Scientist: The target is a STAS/SEC14 domain-containing protein from Reyranella: MPLHWTIDSRLQIFVATCDGNVDLAEVNEMLDAMVGANGLRYRKLFDGTNGDTQMSSIDMLGIGVRMRALQDGIQDHGPLAIVLPDDRYAMMSRVLGILAAAKRPMRVFTDAGKARKWLDSPAIRATLPSFEAPEVSA

The starting minibinder is: SSEEEKVLRFLARKYVRLAKEDDDDGPPPPPGSGSVLFLFFMVLFAMNSEQLKKFEKLAEEEAKKQQ

Predicted starting complex, target first:
């Protein structure tokens, strides 16, 4: 599957990886899974380094409408780390940095390991949603 | 903010351009063209509901200008 994900409710993290051509059905399956796991507020790592798509503009609008509807009762969407190739980093960092201002932590990386370390940092973990955070010292 | 509105307007214009390309009977874009569409897809995941609502409104306005 070009789009695959894992959801960890104990750590409150959603990790998606794109490897190939992502289509609308896969995106909708991912969104169904995120909703079903009550993970819309989780920390998110979205690795698009090897991702591509041939979805149409109609498909993109439909995803946007669904994302707006899913978020329309939720004030906090959780931190977002996006991983992209070097040649996309500067533009996407600027775009996402502007969209993130005073909203939620969002950051672009070129290395998935660094993205995960950032999401695991104390400052980011402190932004988790209002339900009880898992205990670190088990 | 003024910078956020500029970015949303930029994204709205890009969306309208993509919609015009979808209406053309020309050949499908080459694989490299999908990388731009994929970046746009990832930006959708970065926007909150207020930003998405404003994006949709700006895209509608932009589409009317280009009719």

Colleague: All the structures and outcomes here are computed predictions, and none has been tested by experiment.

Scientist: What happens with K to R at position 53 and E to D at position 56 of the binder?

Colleague: That variant ranks far worse than its parent, the starting design. In the parent's third helix, K53 only grazes the target's R68, while E56 lies against it and forms a salt bridge. The shorter aspartate may not reach, but the variant has no reliable pose to show this.

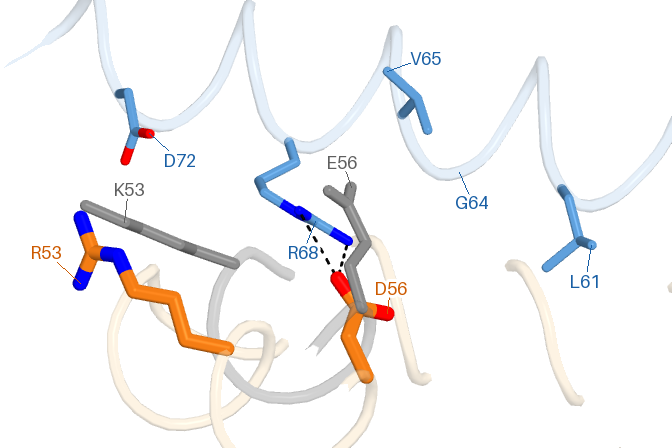
K to R at position 53 and E to D at position 56 near target R68, with old side chains gray, new ones orange and target residues blue. Only one of the repeated predictions is pictured each time, with dashes for its possible hydrogen bonds; the discussion ignores those that don't recur across predictions.

Scientist: And F to D at position 38 with K to W at position 53?

Colleague: It underperforms heavily in silico. Binder F38, in the second helix, normally rests against the target's C18, G48, G51, D52 and T53. The new placement is uncertain, though trading that ring for a negative charge beside target D52 is plausibly costly.

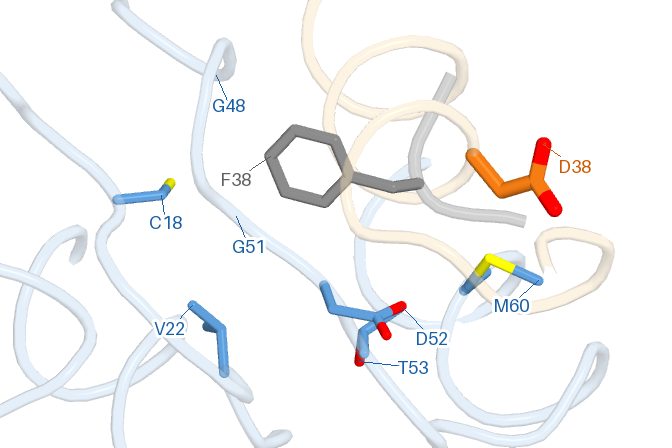
F to D at position 38, with target C18, G48, G51, D52 and T53.

Scientist: What about F to H at position 38 and N to T at position 48?

Colleague: The ranking is much worse. Binder H38 keeps most of the phenylalanine's neighbours but loses target T53. In the binder's loop, T48 settles against target K103, which N48 only brushed. Binder E56 also stops packing against target R68, and new contacts elsewhere apparently don't compensate.

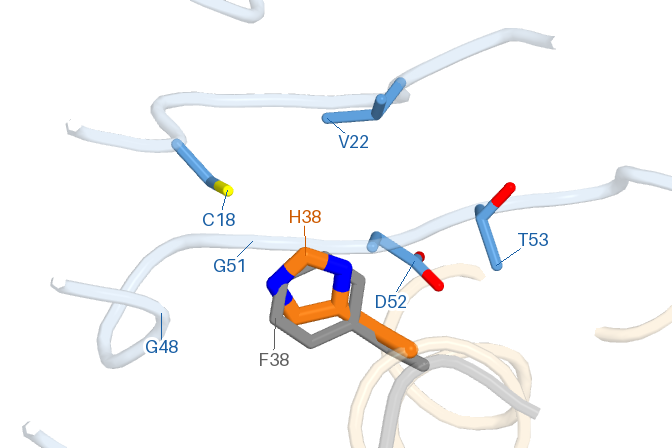
F to H at position 38, among target C18, G48, D52 and T53.

Scientist: How does E to R at position 4 do with L to Y at position 52?

Colleague: It ranks far below the parent. Binder E4, in the first helix, forms a salt bridge with target K103, and binder L52 sits against target M67 and R68. Charge repulsion and crowding are possible causes, but no dependable pose emerges.

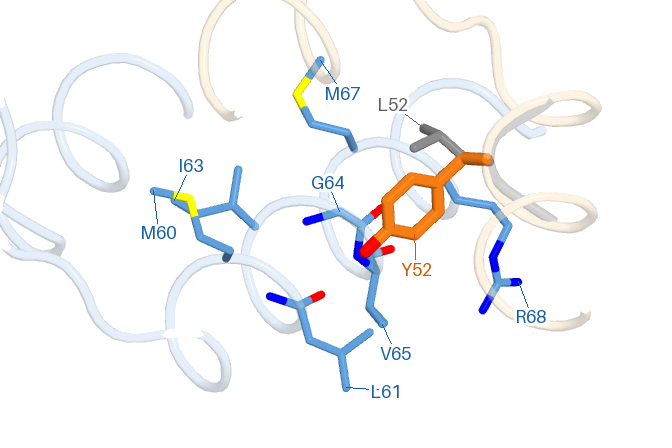
L to Y at position 52, overlaid on the parent's pose near target G64, M67 and R68.

Scientist: Take A to T at position 46 with E to D at position 56.

Colleague: That underperforms in silico by a wide margin. Binder A46 fits against target L96 and M106, where a branched, polar threonine may be awkward. The shorter acid could also cost the salt bridge to target R68. The variant can't be placed with confidence, so both are guesses.

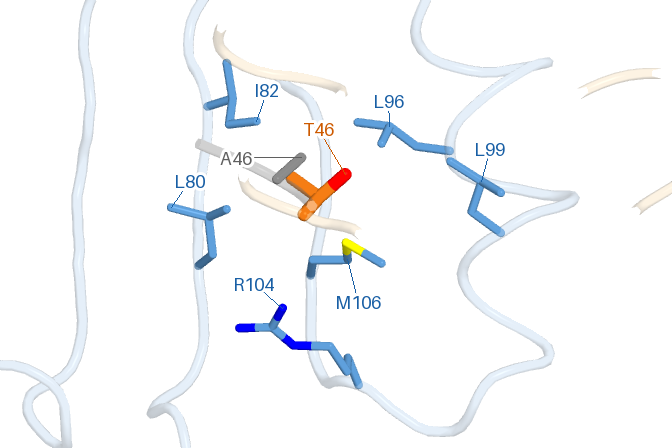
A to T at position 46, beside target L96, L99 and M106.

Scientist: What comes of D to N at position 22 and L to D at position 37?

Colleague: A far worse ranking. Binder D22 hydrogen-bonds to the backbone and side chain of target S57, whereas N22 holds no lasting contact. Binder L37 leans on target M60, which D37 hardly reaches, and binder Y15 loses its hydrogen bond to target S57. This patch seems to prefer an acid by the serine and a nonpolar group by the methionine.

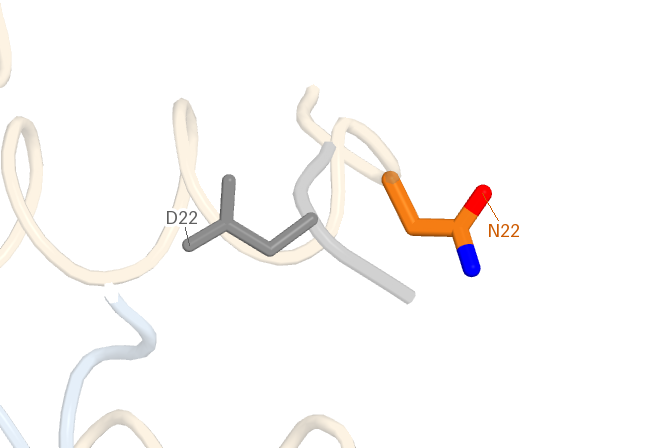
D to N at position 22, with the parent overlaid on the new pose and no target residue near enough to draw.

Scientist: And V to F at position 7 with S to W at position 35?

Colleague: The pair ranks much worse. Binder V7 nestles against target I98 and L99, while binder S35 skims target D52 and R88. Either large ring might be hard to accommodate, although there is no trustworthy pose to confirm a clash.

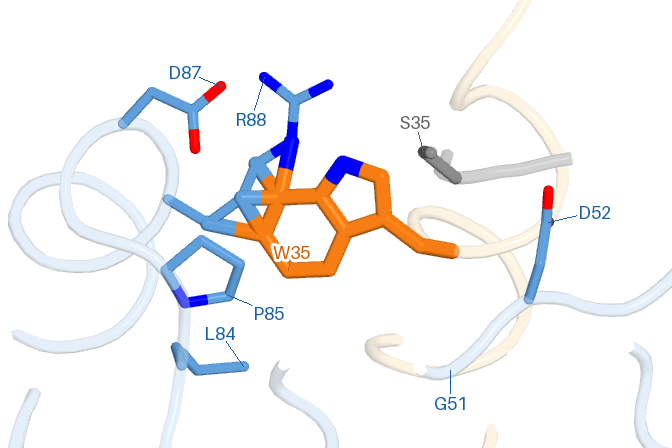
S to W at position 35, near target D52, L84 and R88.

Scientist: How about E to F at position 4 and E to I at position 56?

Colleague: In silico, it underperforms severely. Neither hydrophobic replacement can form the parent's salt bridges to target K103 and R68. The binder's position becomes uncertain, perhaps because those charge pairs help orient it.

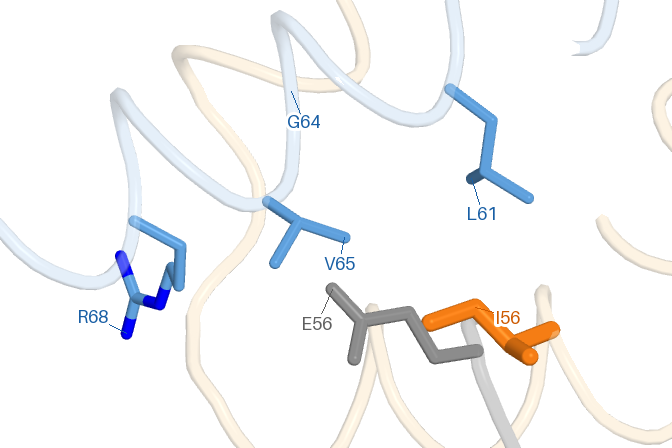
E to I at position 56, with target L61, V65 and R68.

Scientist: Suppose F to H at position 38 comes with K to E at position 53.

Colleague: Then it ranks far worse. Binder H38 leaves the phenylalanine's site for target L84. Binder E53, like the lysine, scarcely meets target R68, while binder S49 and E56 stop packing against that arginine. Histidine may be too polar for the F38 site, but neither histidine variant isolates it.

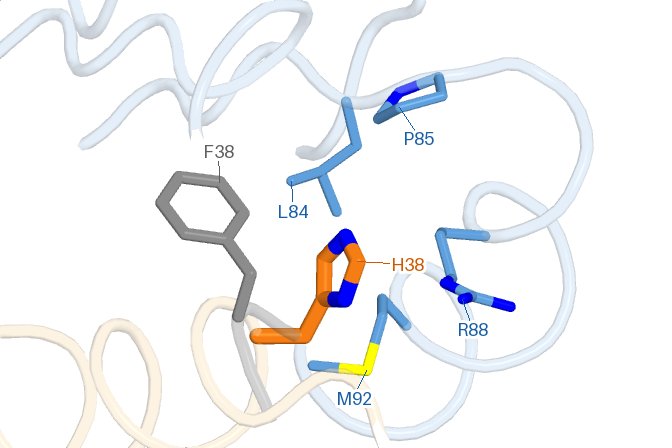
F to H at position 38, with the parent overlaid on the new pose near target L84, R88 and M92.

Scientist: What do E to R at position 3 and Q to R at position 51 do?

Colleague: Together they greatly underperform in silico. Binder E3 has only a glancing contact with target I98, but binder Q51 hydrogen-bonds to the backbone of target L99. An arginine there might be repelled by target K103 and R104, though the new contacts are too uncertain to read.

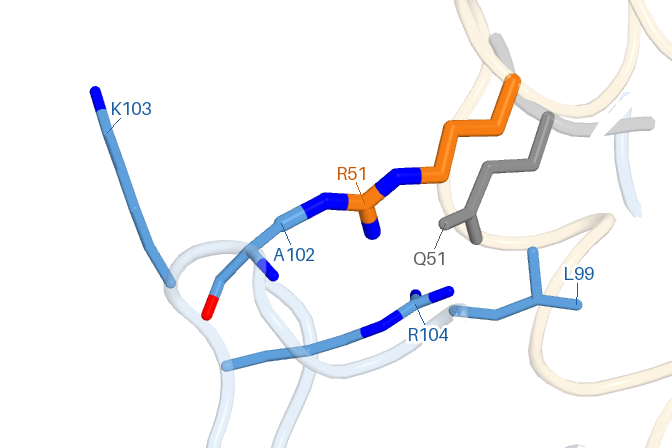
Q to R at position 51, beside target L99, K103 and R104.

Scientist: And A to S at position 19 with F to S at position 45?

Colleague: The variant ranks far worse than the parent. Binder A19 is marginal to the interface, near target S57. Binder F45, however, lies among target M30, L31, F46 and M67, with a backbone hydrogen bond to target R104. Serine would probably leave that hydrophobic pocket unfilled, but no clear pose is predicted.

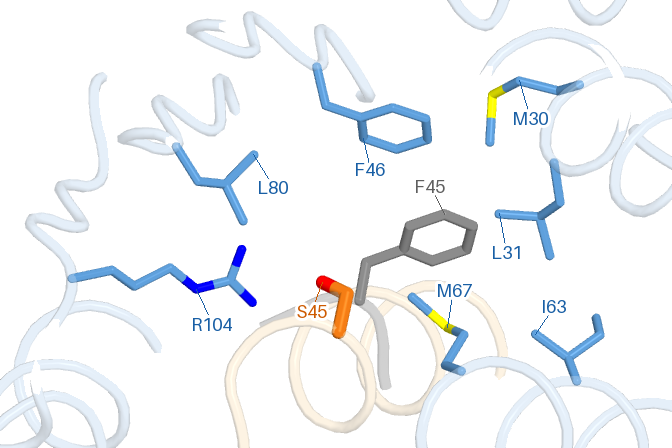
F to S at position 45, among target M30, L31, F46 and M67.

Scientist: What about L to F at both positions 8 and 52?

Colleague: It underperforms sharply in silico. Binder L8 touches target L99, and binder L52 meets target M67 and R68. The variant's placement is unreliable, as with tyrosine at 52. That site may dislike rings, although each came with another substitution.

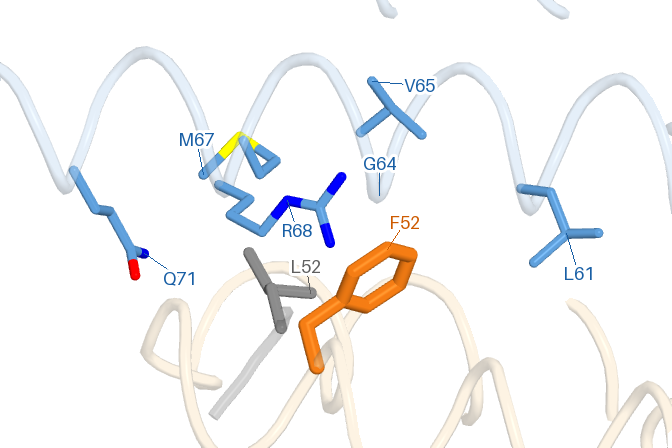
L to F at position 52, near target G64, M67 and R68.

Scientist: How do D to E at position 22 and L to F at position 44 fare?

Colleague: This variant outperforms in silico and becomes the parent. Binder E22 keeps the aspartate's hydrogen bonds to target S57. Binder F44 lies against target M60 and G64, where leucine met M60 and I63, and the glycine may leave room for a flat ring. Binder L37 gains target T53 and S57, while binder F41 trades target M55 for M67. Some other packing is lost, and neither substitution can take the credit alone.

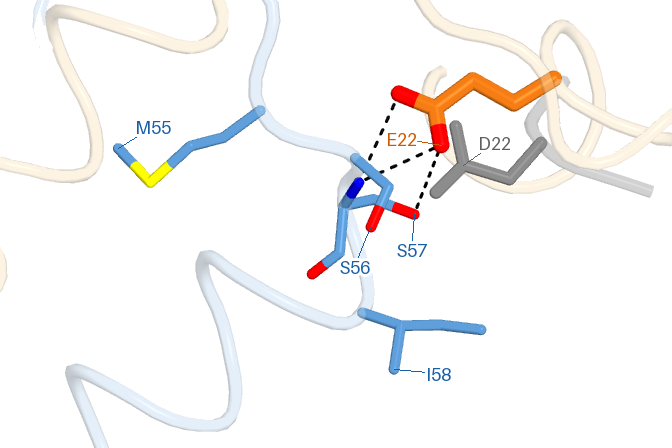
D to E at position 22, beside target S56 and S57.

Scientist: From that parent, what about Y to F at position 15 and F to K at position 40?

Colleague: That ranks much worse. Binder F15 lacks the tyrosine's hydrogen bond to the backbone of target S57, but still touches target S57 and L61 and adds M60. Binder K40 presses against that methionine, which F40 only grazed, and binder L37 loses target S57. A charge on this nonpolar patch may be the problem.

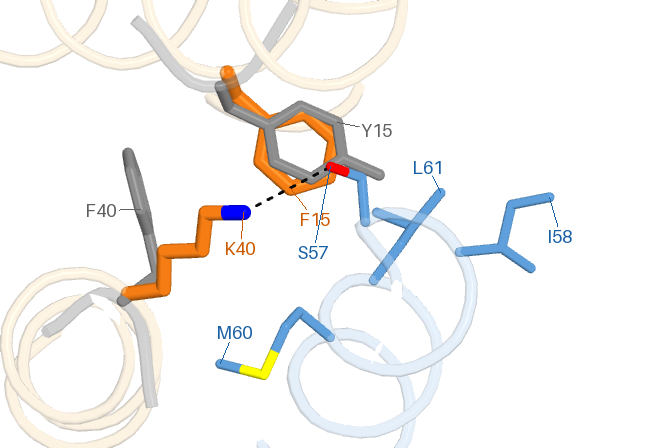
Y to F at position 15 and F to K at position 40, with target S57, M60 and L61.

Scientist: And L to M at position 8 with F to I at position 41?

Colleague: It ranks about level, so the parent stays. Binder M8 meets target L99 just as leucine does. Binder F41 reaches target V27, M30, F46, M60, I63 and M67, of which I41 retains only M60. Binder F45 shifts toward target M30 and L31, which might compensate, but the contacts don't fully explain the tie.

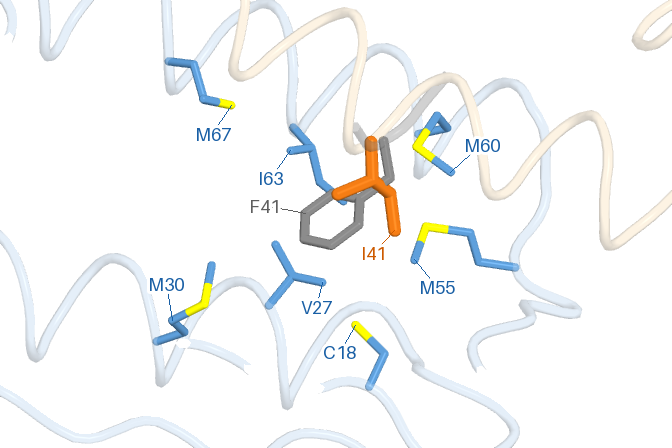
F to I at position 41, among target V27, M30, M60 and I63.

Scientist: What happens with Y to F at position 15 and F to L at position 41?

Colleague: It ranks better than the parent, and both substitutions are kept. Binder F15 again gives up its hydrogen bond and lies against target S57, M60 and L61. Binder L41 keeps target V27, F46, M60 and I63 while losing M30 and M67, so leucine seems to fit this pocket more fully than isoleucine. The source of the gain is unresolved, but finding F15 here points to K40 as the likelier cause of the earlier drop.

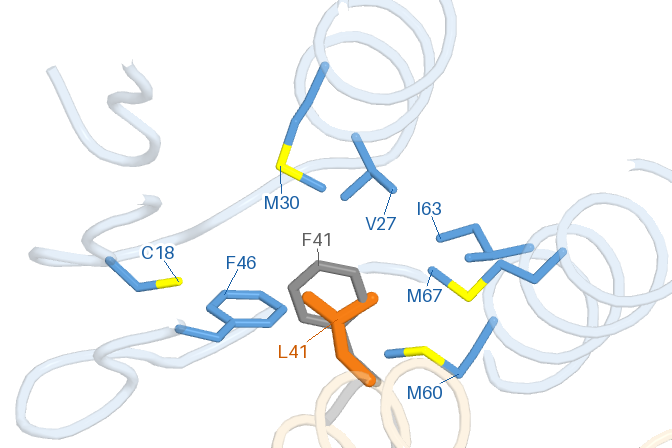
F to L at position 41, among target V27, F46, M60 and I63.

Scientist: Which design is best overall?

Colleague: That one, which ranks far better than the start. It carries Y to F at position 15, D to E at position 22, F to L at position 41 and L to F at position 44.

Its sequence is: SSEEEKVLRFLARKFVRLAKEEDDDGPPPPPGSGSVLFLFLMVFFAMNSEQLKKFEKLAEEEAKKQQ

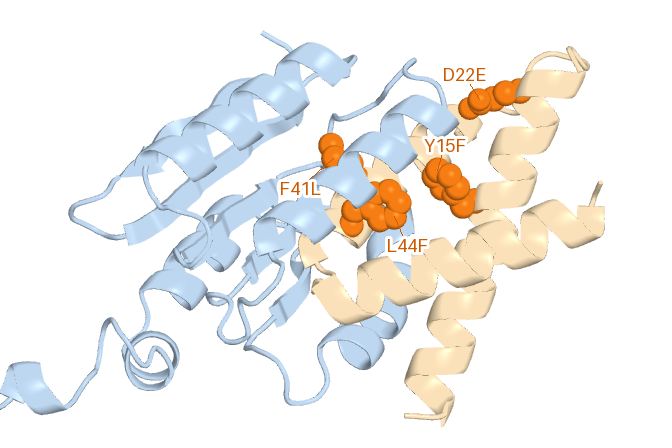
The whole final complex, with the target pale blue, the binder pale orange and side chains that differ from the start as orange spheres.

Scientist: So what does this target want from a binder?

Colleague: The predictions favor a hydrophobic second helix at the centre. Binder F38 sits by target C18 and G48, binder L41, M42 and F45 gather around target F46, and binder F44 covers target M60 and G64. That suggests rings at 38, 44 and 45, a nonpolar side chain at 41, where size can vary, and a small one at 46.

Around that core, they favor nonpolar binder residues at 7 and 8 against target L99, a ring at 15 and leucine at 52. The preferred polar contacts come from an acid at 22 for target S57, glutamine at 51 for the backbone of target L99, and glutamates at 4 and 56 for target K103 and R68.

They disfavor polar replacements at binder positions 38 and 45, charges at 37 and 40, rings at 52, and shortening or removing the acid at 56. Since every substitution came with a partner, these preferences for individual positions remain inferences.